# Fitting a helical minibinder to the ATP synthase epsilon chain

A phenylalanine projects from a strand of the ATP synthase epsilon chain of Mycobacterium tuberculosis, offering its ring to a binder. The 74-residue minibinder described here laid two helices across that ring and the neighbouring strands.

Target sequence: AELNVEIVAVDRNIWSGTAKFLFTRTTVGEIGILPRHIPLVAQLVDDAMVRVEREGEKDLRIAVDGGFLSVTEEGVSILAESAEFESEIDEAAAKQDSESDDPRIAARGRARLRAVGAID

Starting binder: SKAALARAIELTLFQRRIAQKMVKQARDNWENAQYDGSVSKEDVEDAKKLLQKLERLLKKIEDKLQGQEDAYNS

Here is the predicted structure of the unmutated complex.
């Protein structure tokens, strides 16, 4: 079975596809979504990374800012203020941001570092 | 330029549809939680806050859409 995934950000284009599994962190804990998961809606943490595991393909890793997760019978949707795919991330810039005194900039930096695999 | 704006409007319409679905889901959750005796008052309040955050995001998307439509029709 496969999971339908839609990831949409206000500041950029969307991604849609199928996956075996989606993992992320919500304000009430980490969550993994498999096909036919029960319905839910949740807010993602400020420094969230979304991991999408796909059949026969490299994992898709996305840094997400201001995001929400929704699961329905049709699949899983992420709606965010902004999103950056692993391939778009400048790791050095993300590291600098993660050390910022501004909590919002620091959280965005950590999300981007998680997406590139530099931190957990 | 007008073609680029049309594509931006289509994306924003899609964002709105997703946000509307999430708002409905969050509203249903909050309303159901109010009548479920096993749900704490703190959890009911958290469901309300989630709904409110999603409603603010939806309004932001709707405002963006209005601005795009105004620009397209000007």
């Amino acid at each position: 079975a496969e999971l339908n995934v839609e990831i949409v950000a206000v500041d950029r284009n969307i991604w849609s596809g199928t996956a075996k599994f989606l993992f992320t962190r919500t304000t009430v804990g980490e969550i993994g979504i498999l096909p036919r998961h029960i319905p839910l809606v949740a807010q993602l943490v400020d420094d969230a990374m979304v991991r999408v595991e796909r059949e026969g393909e490299k994992d898709l890793r996305i840094a997400v800012d201001g995001g929400f997760l929704s699961v329905t019978e049709e699949g899983v949707s992420i709606l965010a203020e902004s999103a950056e795919f692993e391939s778009e991330i400048d790791e050095a810039a993300a590291k600098q941001d993660s050390e910022s005194d501004d909590p919002r900039i620091a959280a965005r930096g950590r999300a981007r570092l998680r997406a590139v695999g530099a931190i957990d | 330029s007008k073609a680029a704006l049309a594509r931006a409007i289509e994306l924003t319409l899609f964002q709105r549809r997703i946000a509307q679905k999430m708002v409905k889901q969050a509203r249903d959750n909050w309303e159901n939680a109010q009548y479920d005796g096993s749900v704490s008052k703190e959890d009911v309040e958290d469901a309300k806050k989630l709904l409110q955050k999603l409603e603010r995001l939806l309004k932001k998307i709707e405002d963006k859409l209005q601005g795009q439509e105004d620009a397209y029709n000007s």

All structures and outcomes here were computed, so the verdicts reflect predictions and not measured affinities.

At the start, binder M22 on helix 1 and L50, K53, L54 and L57 on helix 2 surrounded the phenylalanine, target F68. Binder L11, F14 and Q15 lay along the target segment from V8 to I14, while binder K21 and K60 formed salt bridges with target E74 and E81, respectively. Each candidate was compared with the parent sequence, the best design up to that point. All changes were in the binder.

## 1. M22F+A26I+L54F

M22F+A26I+L54F was predicted to impair binding severely. Both new rings touched target F68, and binder I26 rested on target V41. However, binder Q25 lost its hydrogen bonds to the backbone of target L40 and V71, and the K21 salt bridge disappeared. Added bulk may have displaced helix 1, though no single change could be blamed.

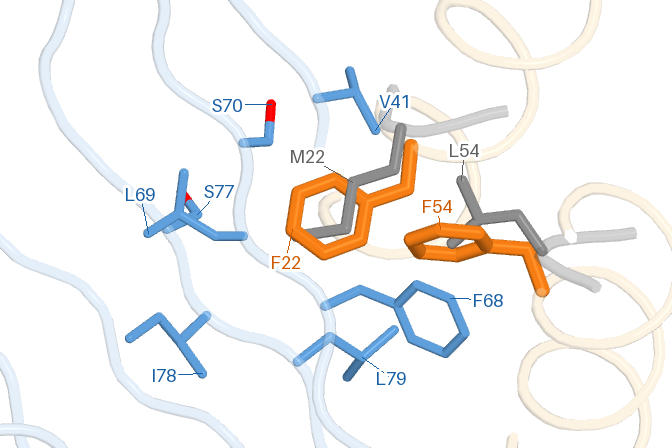
M22F and L54F near target F68, S70 and L79, with old side chains in gray, new ones in orange and target residues in blue. The close-ups each come from a single predicted structure, whose polar contacts are dashed; the text follows the consensus of the predictions, so the two can differ.

## 2. I61V

I61V, on helix 2, left predicted binding essentially unchanged. Isoleucine had only grazed target V10 and L79, and the shorter valine still grazed V10, so there was probably little packing to lose. The parent sequence was kept.

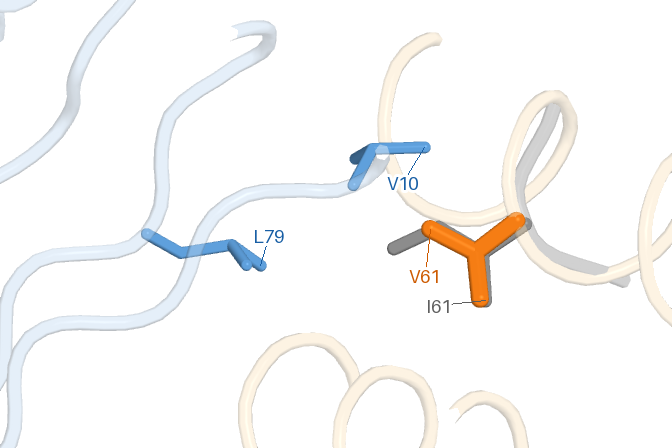
I61V beside target V10 and L79.

## 3. N29Q

With N29Q, on helix 1, the candidate was about as likely to bind as its parent, by the model. Asparagine had scarcely reached target V41, whereas the longer glutamine hydrogen-bonded to its backbone. The binder's K21 salt bridge was lost, and the change was not kept.

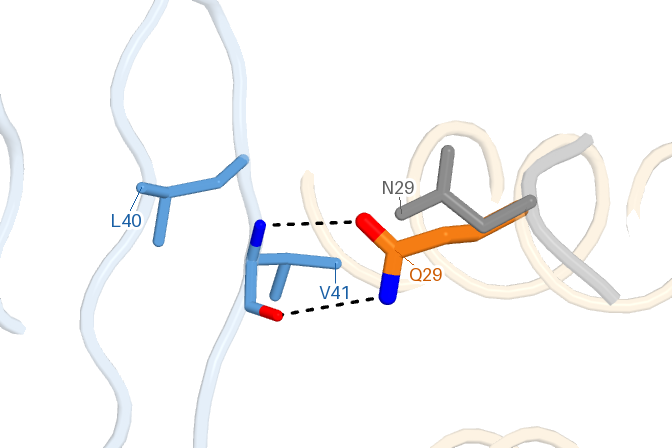
N29Q beside target L40 and V41.

## 4. K53L+L54Y+L57V

Predicted binding fell sharply with K53L+L54Y+L57V. All three original helix 2 residues had touched target F68, with K53 also hydrogen-bonding to target Q43 and L57 reaching target L79. The candidate could not be placed reliably, so its contacts could not explain the result. Disrupted packing around the ring was one possibility.

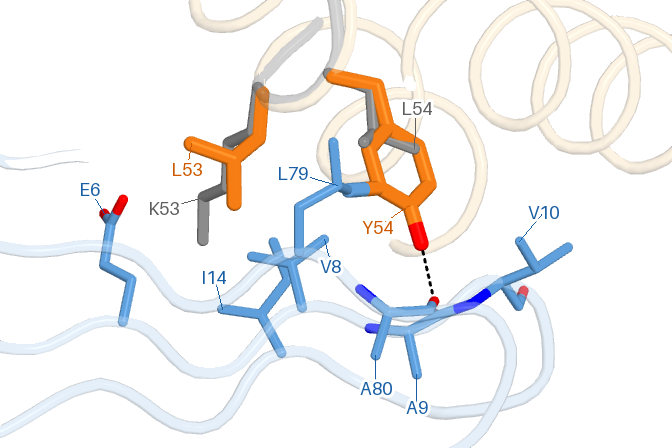
L54Y and K53L, with the old binder laid onto the new pose, near target V8, V10 and L79.

## 5. I61M

I61M reduced predicted binding. Methionine settled against target L79, which isoleucine had only brushed, but binder M22 lost contact with target I78 and binder K53 stopped packing against target Q43. Since valine was tolerated here, the longer chain may have gained its contact at the expense of the wider fit.

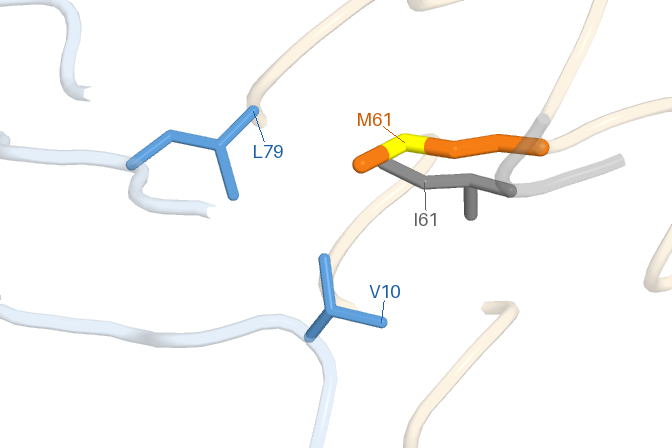
I61M beside target V10 and L79.

## 6. M22L

M22L made the candidate less likely to bind, by the model. Methionine had stretched across target F68, S70, S77, I78 and L79, while leucine reached only F68 and S70. The two are similarly hydrophobic, which suggested that this surface needed the reach and flexibility of an unbranched chain.

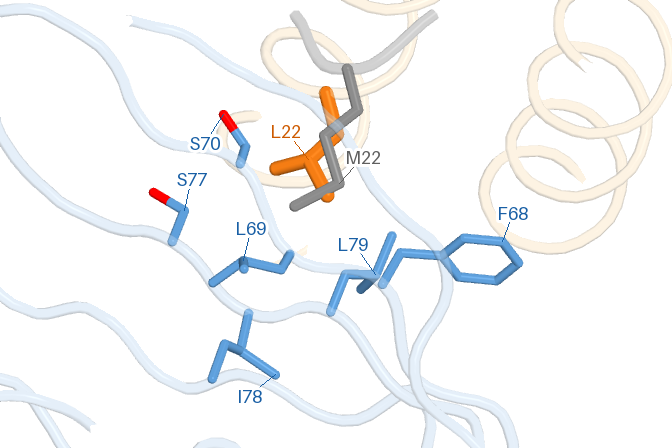
M22L among target F68, S70, S77, I78 and L79.

## 7. L5I

L5I had no appreciable effect on predicted binding. Neither side chain, early in helix 1, made lasting contact with the target. The salt bridge from binder K21 to target E74 vanished again, and its loss in several neutral candidates implied that it mattered little. The starting design remained the parent sequence.

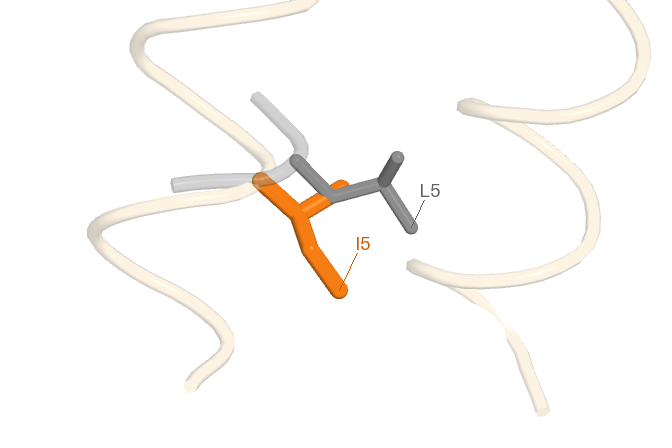
L5I, with no target residue near enough to be drawn.

## 8. Q15I

Q15I, on helix 1, was predicted to improve binding. Glutamine had lain against target V8 and V10 and hydrogen-bonded to the backbone of target A9. Isoleucine gave up that bond, kept both valines and added target R12. A hydrophobic side chain plausibly suited the valines while avoiding the cost of stripping water from an amide. This candidate became the parent sequence.

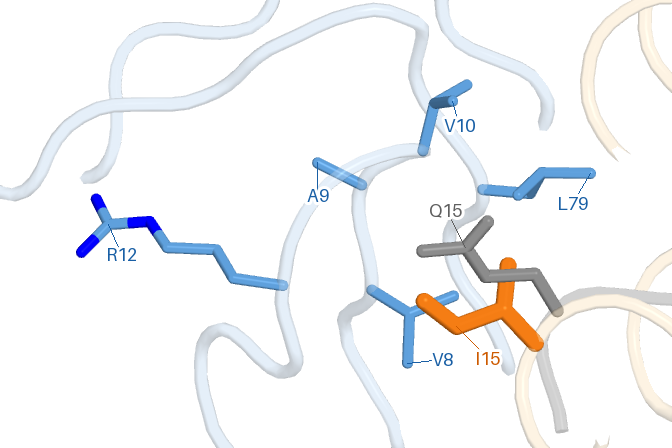
Q15I among target V8, A9, V10 and R12.

## 9. L11R+I15W+K53W

L11R+I15W+K53W left the candidate far less likely to bind, by the model. In the parent, binder L11 had skimmed target D11 to N13, binder I15 had covered target V8, V10 and R12, and binder K53 had engaged target Q43 and F68. No dependable arrangement emerged for the new complex. The tryptophans may have been too bulky, but the cause remained unresolved.

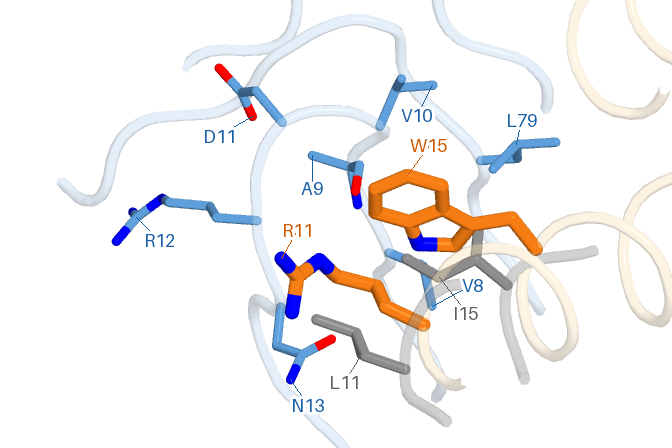
I15W and L11R near target V8 through N13.

## 10. L54I

Predicted binding improved slightly with L54I, on helix 2. Isoleucine touched target F68 as leucine had. Nearby, binder M22 regained the F68 contact it had lost with Q15I while releasing target I78, and binder L57 reached target A80. Branching closer to the backbone may have let these neighbours settle a little better. The change was carried forward.

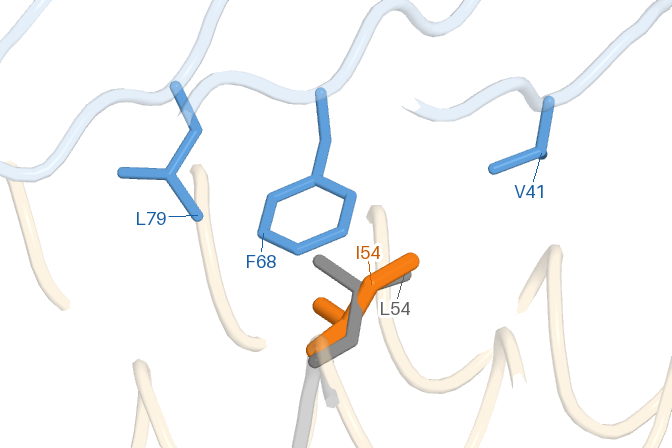
L54I near target V41, F68 and L79.

## 11. N32E

N32E left predicted binding about where it was. This helix 1 position had no stable target contact before or after, so the new charge apparently found no partner. Binder F14 and K64 picked up contacts with target N13 and D11, respectively, without evident benefit, and the parent sequence stood.

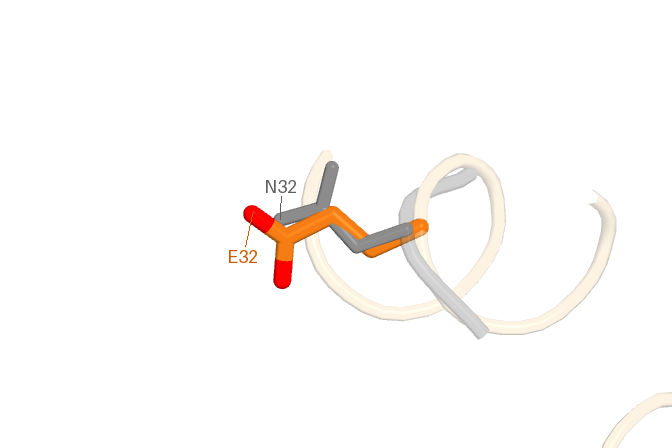
N32E, with no target residue within drawing range.

## 12. L5Q+L11E+K64R

The model rated L5Q+L11E+K64R more likely to bind than its parent. Position 5 stayed out of contact. Binder L11 had no persistent partner in this parent, whereas E11 lay against target R12 and N13 and hydrogen-bonded to the N13 backbone. On helix 2, R64 rested on target V10 and D11, which lysine had only brushed.

Glutamate beside a target arginine and arginine beside a target aspartate may have matched the local charges, although neither formed a salt bridge. The individual contributions could not be separated, and all three changes entered the parent sequence.

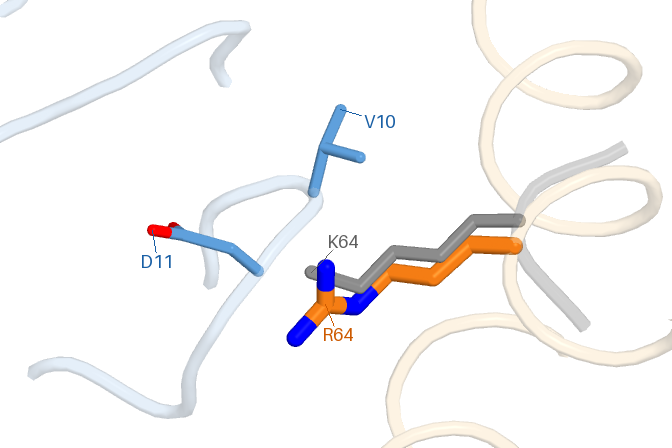
K64R beside target V10 and D11.

## 13. L50Y

L50Y, on helix 2, was predicted to impair binding slightly. Tyrosine kept leucine's contacts with target V41, A42, Q43 and F68 and added hydrogen bonds to the backbone of target A42 and L69. Meanwhile, binder Q25 lost its bond to target L40, and binder A19 left target L79. Accommodating the ring may have cost a little more than its bonds returned.

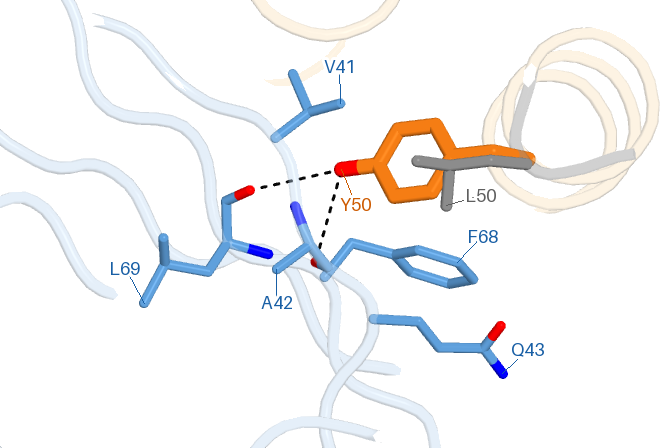
L50Y among target V41, A42, Q43, F68 and L69.

## 14. E62L

Predicted binding was effectively unchanged by E62L. Neither glutamate nor leucine engaged the target from this helix 2 position, so the added hydrophobic surface presumably had nothing to cover. The change was not retained.

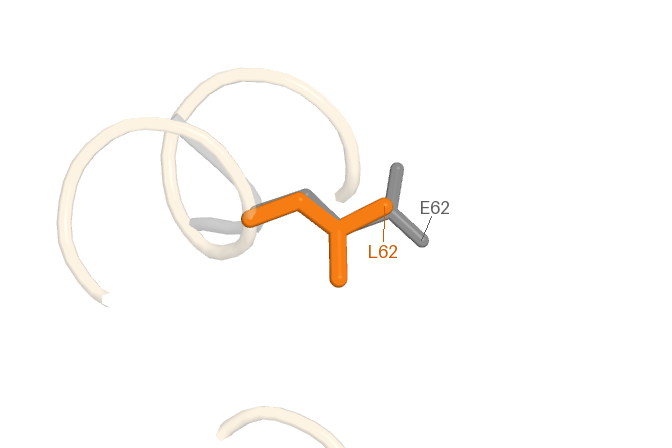
E62L, with no target residue close enough to show.

## 15. I18V

I18V, on helix 1, was predicted neither to improve nor to impair binding. Valine kept isoleucine's contact with target V8 but no longer reached target E6, which instead met binder F14 and formed a salt bridge with binder K21. These gains may have offset the loss. The parent sequence kept I18.

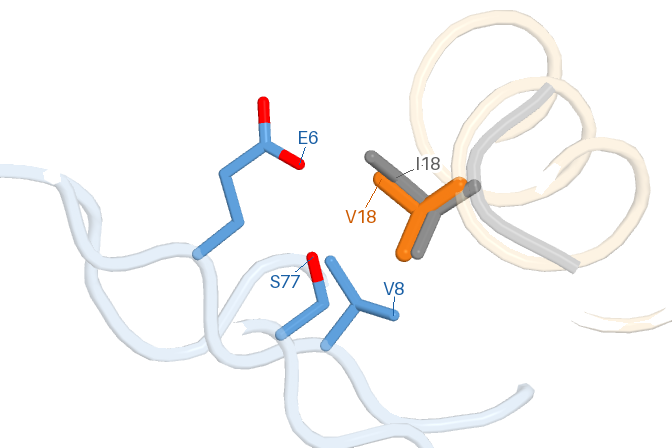
I18V near target E6, V8 and S77.

## 16. A19V

A19V lowered predicted binding. Both alanine and valine touched target L79 from helix 1, but contacts shifted along that helix. Binder A26 and N29 gained target V41, while binder F14, I15 and M22 lost target V8, A9 and F68, respectively. The larger side chain may have acted as a wedge where the helix ran close to the target.

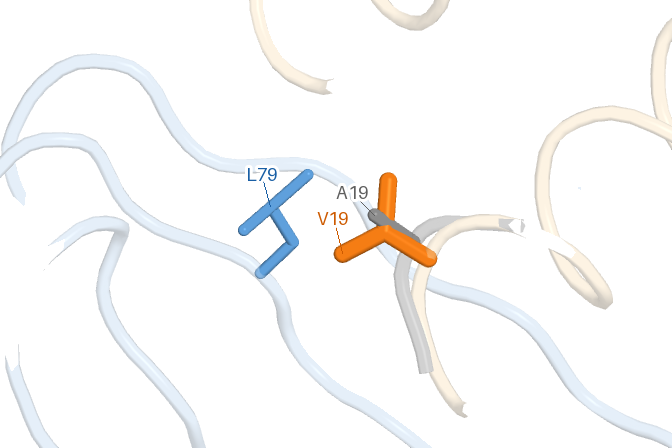
A19V beside target L79.

## 17. Q25M

With Q25M, on helix 1, predicted binding held roughly steady. Glutamine had hydrogen-bonded to target S70 and the backbone of target L40 and V71, whereas methionine lay against target P39 and L40. Nonpolar packing seemed able to stand in for the polar network, but the change was not adopted.

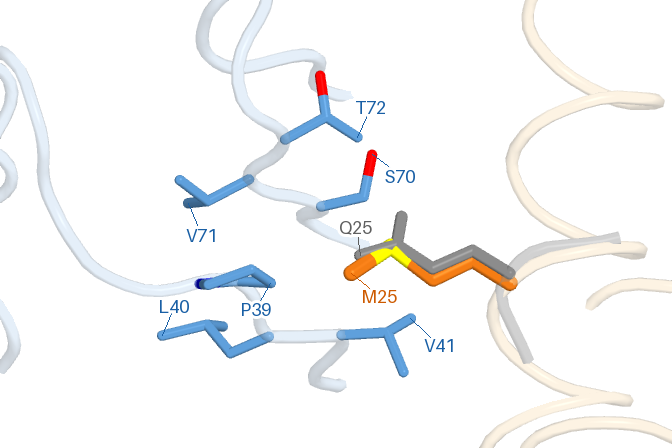
Q25M among target P39, L40, V41, S70 and V71.

## 18. A8E+E11D+I15R

A8E+E11D+I15R was about as likely to bind as its parent, by the model. Binder position 8 stayed clear of the target. The shorter aspartate at binder position 11 lost glutamate's hydrogen bond and only grazed target N13. Binder R15 spread over target V8 and V10 through N13, hydrogen-bonding to N13 and the backbone of A9 and V10. Gains at one position may have balanced losses at the other, though neither change was tested alone. The parent sequence was retained.

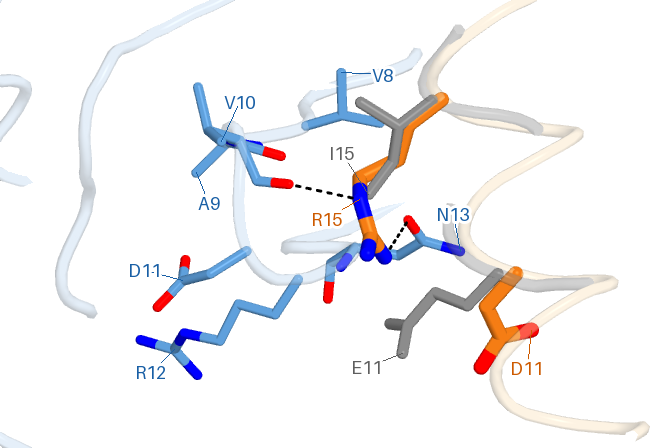
I15R and E11D along target V8 through N13.

## The resulting design

The best design overall was candidate 12, which carried L5Q+L11E+Q15I+L54I+K64R relative to the start. Its predicted binding was far better than the starting design's, and its interface was modelled with confidence.

Final binder: SKAAQARAIEETLFIRRIAQKMVKQARDNWENAQYDGSVSKEDVEDAKKLLQKIERLLKKIEDRLQGQEDAYNS

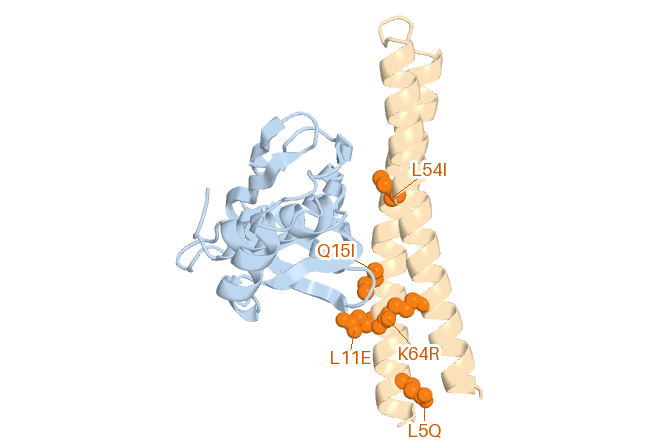
The whole final complex, with the target in pale blue, the binder in pale orange and side chains that differ from the start as orange spheres.

## What this target wants from a binder

The predictions favored aliphatic packing around target F68 and L79. On the binder, that meant flexible methionine at 22, small alanine at 19, leucines at 50 and 57 and, by a slight margin, isoleucine at 54. Beside target V8, isoleucine outperformed glutamine at binder position 15, although arginine was tolerated there in combination, and position 18 accepted isoleucine or valine.

Around this core, the favored design carried polar side chains: E11 and R64, introduced together, along target V10 to N13, K53 bonding to target Q43, and K60 paired with target E81. Binder position 25 could use either glutamine's hydrogen bonds or methionine's packing.

The predictions disfavored leucine at 22, valine at 19 and methionine at 61. Every candidate that added an aromatic ring also fared worse, though only the mildly unfavorable L50Y tested one alone. Single changes away from the interface made little difference, and a new contact was no guarantee of better predicted binding, particularly when extra bulk came with lost contacts elsewhere.